A proline set into a helix is the most distinctive residue of this binding site, its ring offering a small, rigid patch of nonpolar surface. The target is a polymerase nucleotidyl transferase domain-containing protein from Chloroflexota, and its partner is a 64-residue minibinder. All structures and effects on binding described here are computed predictions, not laboratory measurements.

Target sequence: MTQAKDVIGGKTLDDHLQRLHHDIGDNNCYIPIIVERLKTINPYKIILFGSYAYGKPQADSDIDLIVVLNQRGVARTYQEKYQKRMIVHKQLLAIEREVSLDTLVYTQDEWTQFLSQNSSFSKLINRKGVVLYEASHSRMAQ

Starting binder: MPYSNYLFLRKDGEAYAVLIKNEEQAEKIVEAFLRGEKVPQVTPAPPKVQEKFNEIVKKLEKEQ

In silico complex, binder last:
């Protein structure tokens, strides 16, 4: 519906969003495109954090992402950790030439362990992270 | 201290925007929208933003 837009400072929401986009640049537009690319590897969860989620991003700010892969186990060797990261980086190569990204890659078990640690960082992600994608209970139901 | 963040979302090739007034709402709004629910806080993105998405997609497709 095109009804009832919030008015902010005497302007419509559309006007305000155009001005904000103009002021902070184009990098926000990469976020949903990143999600589309990452969906091709059927991840368990994608979370935005950092300035684009709860701060004031600047033109030189990294887009900070957590990608939880749809796989079990804990990567222990350097080779396993590298392979895990490469699954994600291969999907984002073209985008990384255009915008600065910072990705943290977890398996489902590593993600559960991360949250259970209750570190300052895990608490921040749990409270302020923005879930951009979450797999359904069935992997075939997107 | 109130603040405003904007998050752009893309669904079925169209761009949308949400004004997130506090962090606790953001996750719920985005999750509901991605599940296919109608979420009144999500609106079509302004035309200039739609144009920017089209430019980015074209550029990335040419690189492949």
């Amino acid at each position: 519906m095109t009804q009832a837009k919030d008015v902010i400072g005497g302007k419509t929401l559309d006007d305000h969003l155009q001005r904000l986009h103009h002021d902070i640049g184009d990098n926000n537009c990469y976020i949903p495109i990143i999600v589309e690319r990452l969906k091709t590897i059927n991840p368990y969860k994608i979370i935005l954090f950092g300035s684009y989620a709860y701060g004031k991003p600047q033109a030189d700010s990294d887009i900070d992402l957590i990608v939880v892969l749809n796989q079990r186990g804990v990567a222990r060797t350097y080779q396993e950790k590298y392979q895990k990261r490469m699954i994600v980086h291969k999907q984002l190569l073209a985008i990384e030439r255009e915008v600065s990204l910072d990705t943290l890659v977890y398996t489902q078990d590593e993600w559960t362990q991360f949250l259970s640690q209750n570190s300052s960082f895990s608490k921040l992600i749990n409270r302020k992270g923005v879930v951009l994608y979450e797999a359904s209970h069935s992997r075939m139901a997107q | 201290m109130p603040y405003s963040n904007y998050l752009f979302l893309r669904k079925d090739g169209e761009a949308y925007a949400v004004l997130i007034k506090n962090e606790e709402q953001a996750e719920k709004i985005v999750e509901a929208f991605l599940r296919g629910e109608k979420v009144p806080q999500v609106t079509p993105a302004p035309p200039k933003v739609q144009e920017k998405f089209n430019e980015i997609v074209k550029k990335l497709e040419k690189e492949q």

In the starting model, that proline, the target's P32, lies against R10 on the binder's first strand and F53 on its second helix. The strand also meets the target's L17, L20 and N28, while the second helix runs past the target's C29 and I33 toward R97 and E98. The binder's first helix rests on the target's V130 and V131. Each variant is built from, and compared with, the best design so far, called the reference.

The first variant changes T to L at position 43, in the third strand, and F to L at position 53, in the second helix. It is superior to the starting design by the score. Threonine only grazes the target's L13, whereas leucine settles against it, pairing two nonpolar side chains. At position 53, leucine keeps the target's C29 and I33 but gives up P32. The binder shifts, and its F8 picks up that proline along with a backbone hydrogen bond to the target's N28. Neither substitution can be credited alone, and both pass into the new reference.

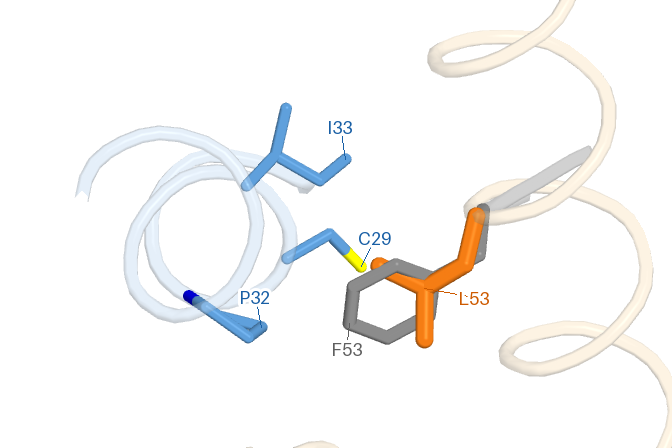
F to L at position 53, with the old side chain in gray, the new one in orange and the target's C29, P32 and I33 in blue. Dashes in these pictures mark polar contacts in a single prediction; the description keeps to bonds found in a majority of the models.

With S to A at position 4 and E to K at position 63, the binder is expected to be weaker. The serine, in the first strand, brushes the target's K56, and alanine has no steady partner. In the second helix, the charge reversal trades a salt bridge with the target's R97 for one with E98. The backbone hydrogen bond from the binder's F8 to the target's N28 also disappears. The cost could come from either substitution, and neither is kept.

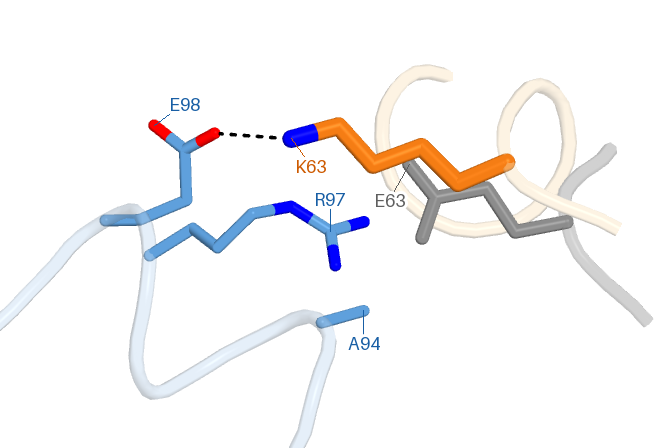
E to K at position 63, beside the target's A94, R97 and E98.

Changing R to Y at position 10, in the first strand, is expected to reduce affinity sharply. Arginine lies against the target's P32 and E36 and forms a salt bridge with the latter. Tyrosine has neither the charge nor the flexible reach, which may explain why the variant cannot be placed on the target with confidence. The reference keeps its arginine.

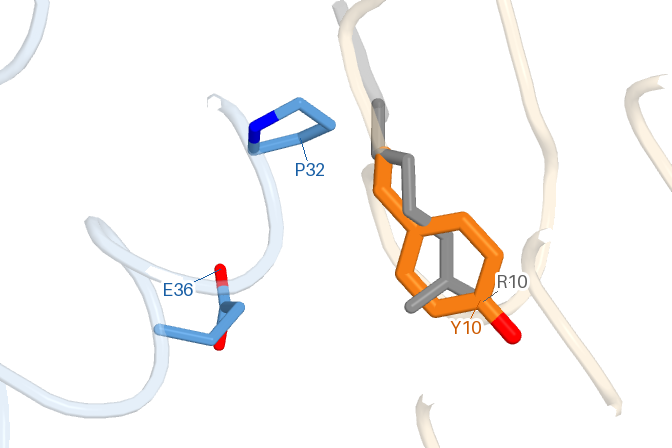
R to Y at position 10, with the target's P32 and E36.

A variant carrying I to Y at position 56, in the second helix, is far inferior by the score. Isoleucine nestles against the target's Y30 and I33, a nonpolar surface suited to a compact aliphatic group. With tyrosine, no reliable binding arrangement emerges. A long, rigid ring with a polar tip is plausibly too much for the space, so isoleucine stays.

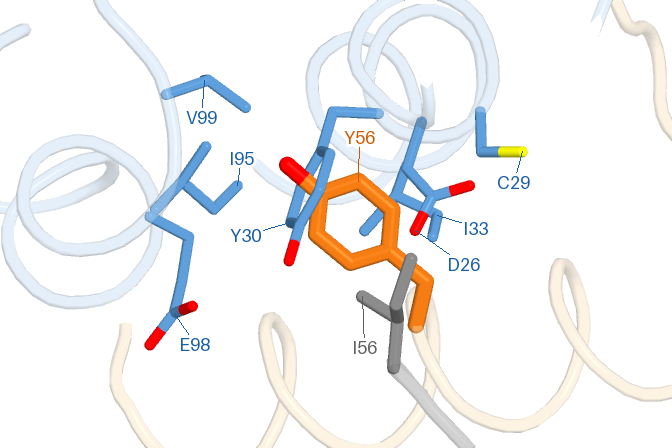
I to Y at position 56, laid onto the reference pose near the target's C29, Y30, I33 and I95.

When Y to F at position 6 is combined with L to N at position 7, both in the first strand, the modelled interface deteriorates badly. In the reference, Y6 touches the target's L20, H21, I24 and N28 and makes a backbone hydrogen bond to N28, while L7 rests on the target's L48. The variant has no dependable pose. It removes a hydroxyl at one position and makes its neighbour polar, and this pairing cannot separate the two effects. Both are discarded.

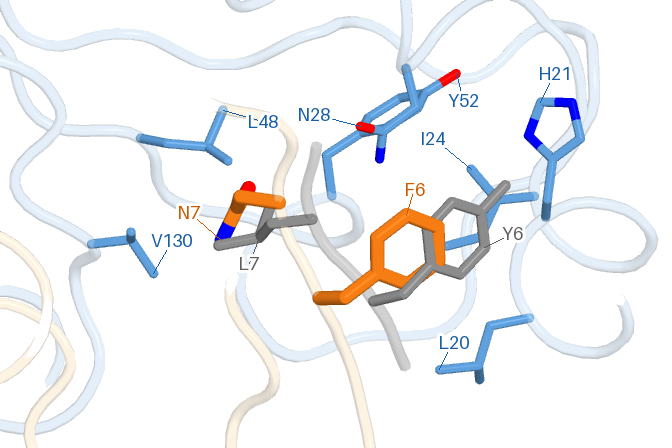
Y to F at position 6 and L to N at position 7, among the target's L20, H21, I24, N28 and L48.

Substituting V to L at position 49, in the second helix, is expected to enhance affinity greatly. Valine only skims the target's C29, but leucine, longer by one carbon, reaches the target's L17 and H21. The binder's Y3 and L19 also gain contact with the target's L13, and its Y6 with the target's L17. Fuller nonpolar packing along this target helix appears to outweigh the loss of the salt bridge between the binder's R10 and the target's E36. This variant becomes the reference.

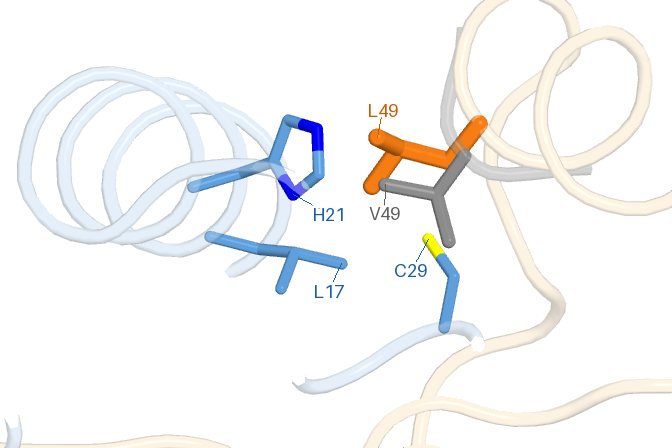
V to L at position 49, with the target's L17, H21 and C29.

The variant with L to V at position 7 is expected to be a much weaker binder. Leucine extends from the first strand to the target's L48, and with valine the binder's placement becomes uncertain. Valine is nonpolar and generally comfortable in strands, so the likely problem is its shorter reach. The earlier variant containing asparagine here is also consistent with a need for leucine, which is retained.

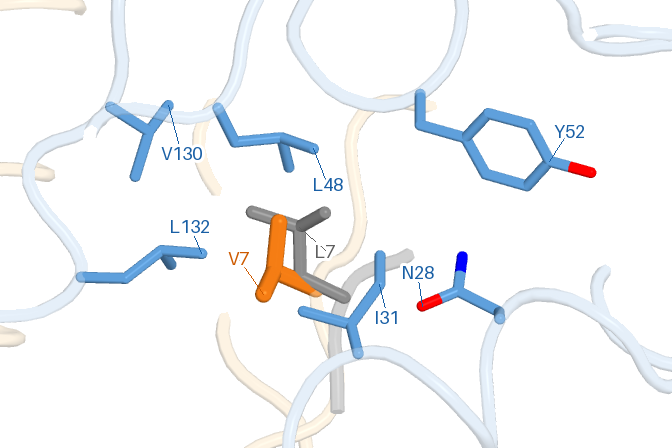
L to V at position 7, near the target's I31, L48, Y52 and L132.

Changing Y to N at position 6 gives a variant that is far inferior by the score. The tyrosine in the current reference spreads across the target's L17, L20, H21, I24 and N28, with a hydrogen bond to H21 as well as the backbone bond to N28. Asparagine can form hydrogen bonds but probably cannot replace the broad face of the ring. No convincing complex is predicted, and tyrosine stays.

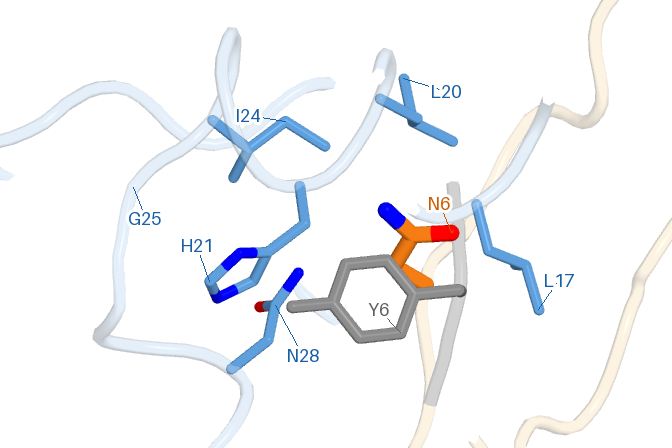
Y to N at position 6, surrounded by the target's L17, L20, H21, I24 and N28.

One residue earlier in the strand, N to D at position 5 is expected to reduce affinity severely. Asparagine hydrogen bonds to the backbone of the target's Y52 and leans on P57. Aspartate is almost the same shape, yet yields no trustworthy pose. An amide can donate a hydrogen bond to a backbone carbonyl and a carboxylate cannot, which suggests that a donor is needed here. The reference is unchanged.

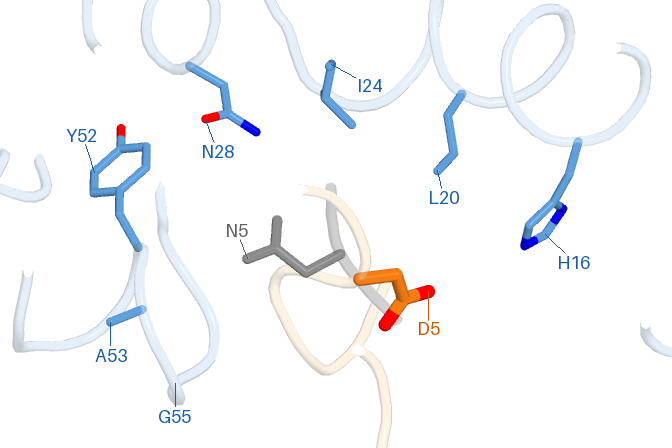
N to D at position 5, near the target's L20, Y52, A53 and G55.

With E to L at position 23, in the loop before the first helix, the modelled interface deteriorates markedly. Glutamate forms a salt bridge with the target's K128, whereas leucine lies against the target's Y54. Elsewhere, the binder's K59 stops packing against the target's E98. The new nonpolar contact seems a poor exchange for the charge pair, and the substitution is dropped.

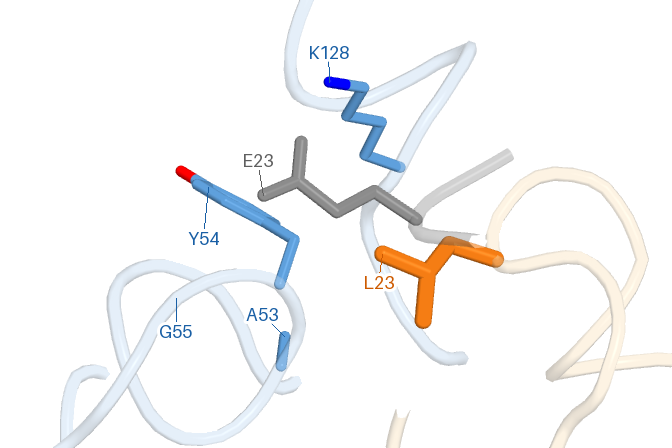
E to L at position 23, with the target's Y54 and K128.

By the score, N to S at position 5 is far inferior to the reference. Where asparagine holds the target's Y52 backbone and P57, serine leaves the binder without a well-defined position. Its hydroxyl can donate a hydrogen bond but sits closer to the main chain. Read alongside aspartate, this suggests that the position needs both a donor and enough length to deliver it. Asparagine remains.

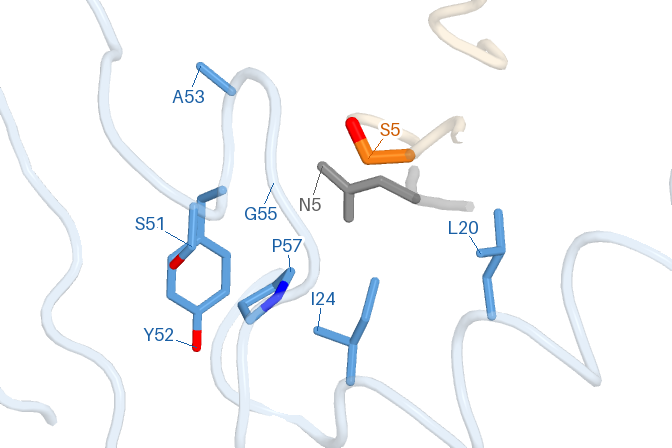
N to S at position 5, beside the target's S51, Y52 and P57.

Pairing E to M at position 23 with L to S at position 49 is expected to give a much weaker binder. Methionine cannot reproduce the loop's salt bridge to the target's K128, and small, polar serine is unlikely to cover the target's L17 and H21 as leucine does. The predicted pose is too uncertain to show new contacts. Either loss could be responsible, and neither substitution is carried forward.

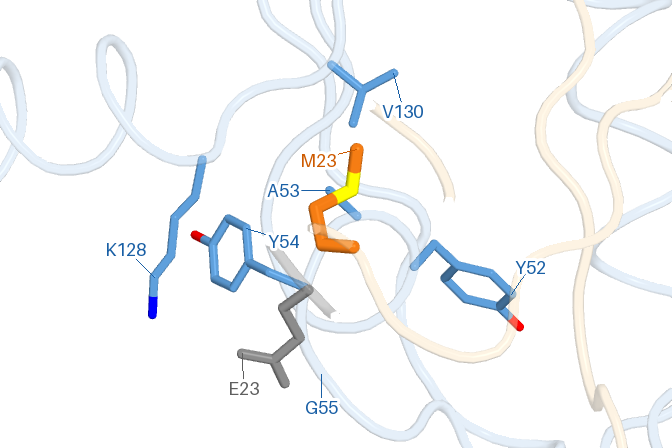
E to M at position 23, laid onto the reference pose near the target's Y54, K128 and V130.

The modelled interface deteriorates greatly on changing S to M at position 4. Serine makes only glancing contact with the target's L20 and K56, and methionine does no more with H16 and L20. The binder shifts, however, so that its Y3 leaves the target's L13 and H16 and its N5 loses the hydrogen bond to the target's Y52. A larger side chain at a lightly engaged position can apparently dislodge its neighbours. Serine is kept.

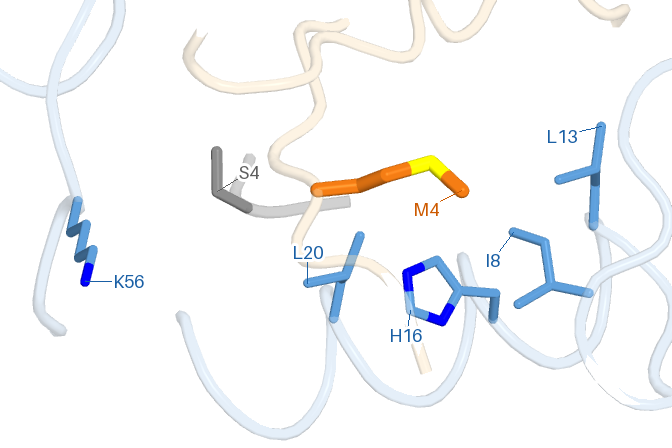
S to M at position 4, with the target's L13, H16, L20 and K56.

In the first helix, V to F at position 30 is expected to reduce affinity substantially. Valine sits against the target's V130, one small nonpolar group meeting another. Phenylalanine keeps the nonpolar character but adds considerable bulk, and no credible pose results. Crowding against the target strand is a reasonable explanation, and the reference keeps valine.

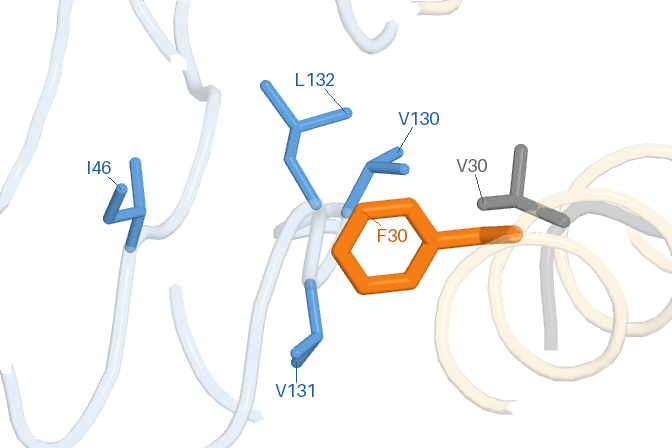
V to F at position 30, laid onto the reference pose beside the target's I46, V130, V131 and L132.

A variant with L to N at position 19, in the second strand, is far inferior by the score. Leucine covers the target's L13 and L17, while asparagine finds no lasting partner, as might be expected of an amide facing two leucines. The binder moves and picks up other contacts, but its Y3 loses the target's L13 and its N5 loses the target's Y52 and P57. Leucine seems to help hold the strands in place, and it stays.

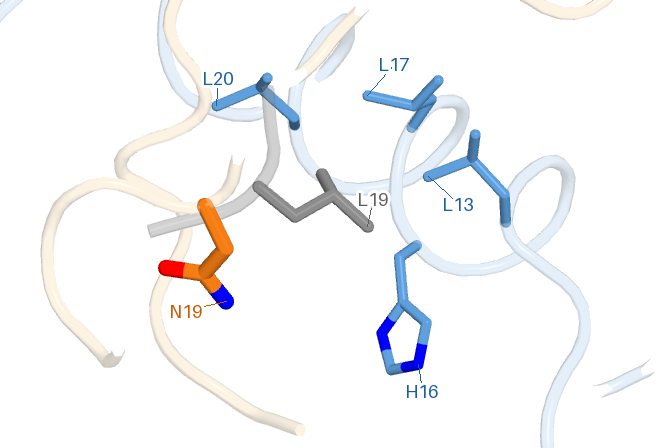
L to N at position 19, facing the target's L13, H16, L17 and L20.

Substituting E to D at position 23 is expected to make the binder much weaker. Glutamate pairs with the target's K128, and although aspartate has the same charge, the complex is no longer predicted with confidence. Its side chain may be too short to make the bridge. Together with the leucine and methionine variants, this hints that charge and length both matter. Glutamate is retained.

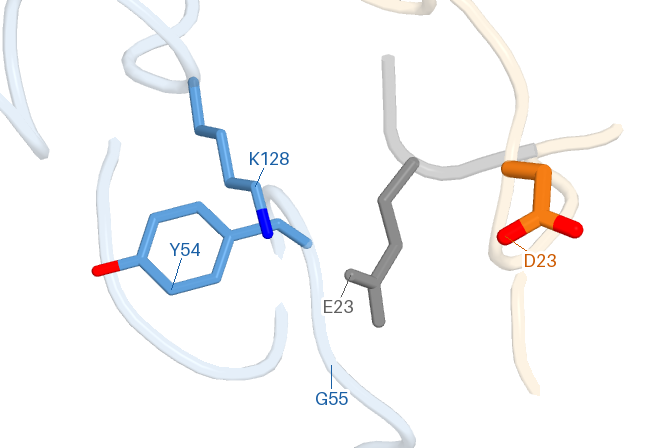
E to D at position 23, laid onto the reference pose with the target's Y54, G55 and K128.

With D to Y at position 12, in the loop between the first two strands, the modelled interface deteriorates severely. Aspartate has no consistent contact with the target, and the tyrosine variant has no reliable pose, so the contacts do not explain the result. Aspartate often supports tight turns, and an effect on the binder's own shape is one possibility. The substitution is set aside.

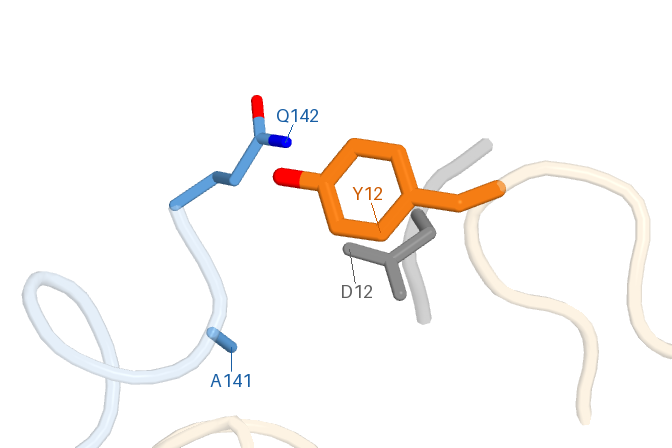
D to Y at position 12, laid onto the reference pose with the target's A141 and Q142.

Changing A to F at position 15, in the second strand, is expected to enhance affinity. Alanine makes no steady contact, whereas phenylalanine reaches the target's P32, and aromatic faces commonly pair well with proline rings. The binder's L19 adds the target's H16 and L20, and its L43 adds the target's L17. These gains apparently outweigh the packing lost between the binder's R10 and the proline, and between its K59 and the target's E98. The substitution is kept.

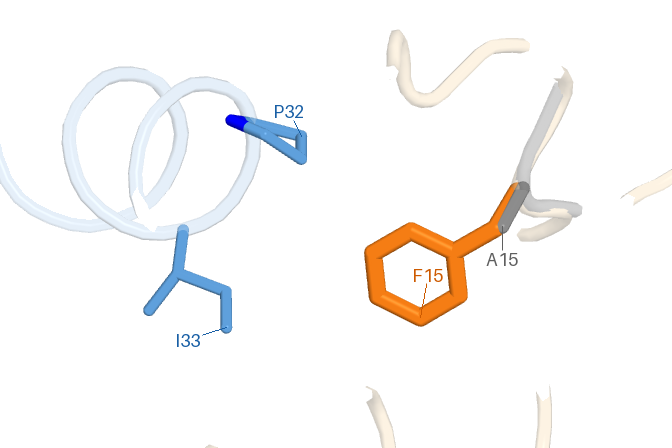
A to F at position 15, with the target's P32 and I33.

That variant is the best of the series. It carries A to F at position 15, T to L at position 43, V to L at position 49 and F to L at position 53. It is far superior to the starting design by the score, and its interface is predicted with confidence.

Final binder: MPYSNYLFLRKDGEFYAVLIKNEEQAEKIVEAFLRGEKVPQVLPAPPKLQEKLNEIVKKLEKEQ

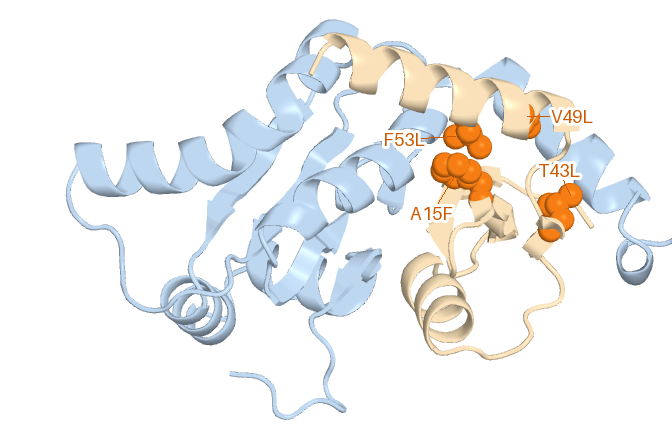
The whole final complex, with the target in pale blue, the binder in pale orange and the side chains that differ from the start as orange spheres.

Against this target, the predictions favor broad nonpolar coverage of the helix bearing L13, L17, L20 and H21. Leucine at binder position 49 gives the clearest gain, supported by leucine at 19 and tyrosine at 6. Leucine at 43 joins this patch, though its benefit is seen only together with leucine at 53. Around the target's C29, P32 and I33, the favored binder has phenylalanines at 8 and 15 and aliphatic side chains at 53 and 56. Fit matters as much as nonpolar character: leucine at 7 suits the target's L48, while the smaller valine at 30 suits its V130.

Among polar residues, the predictions favor asparagine at binder position 5, bonded to the backbone of the target's Y52. They also favor arginine at 10 and glutamate at 23 over the replacements tried, although neither shows its earlier salt bridge in the final model. Along the second helix, the binder's K52, K59 and E63 pair with the target's D26, E98 and R97, respectively. The predictions argue against bulky substitutions at binder positions 4, 12, 30 and 56, against shortening the side chains at 5, 7 and 23, against a negative charge at 5, and against small polar residues where the binder covers the target's leucines.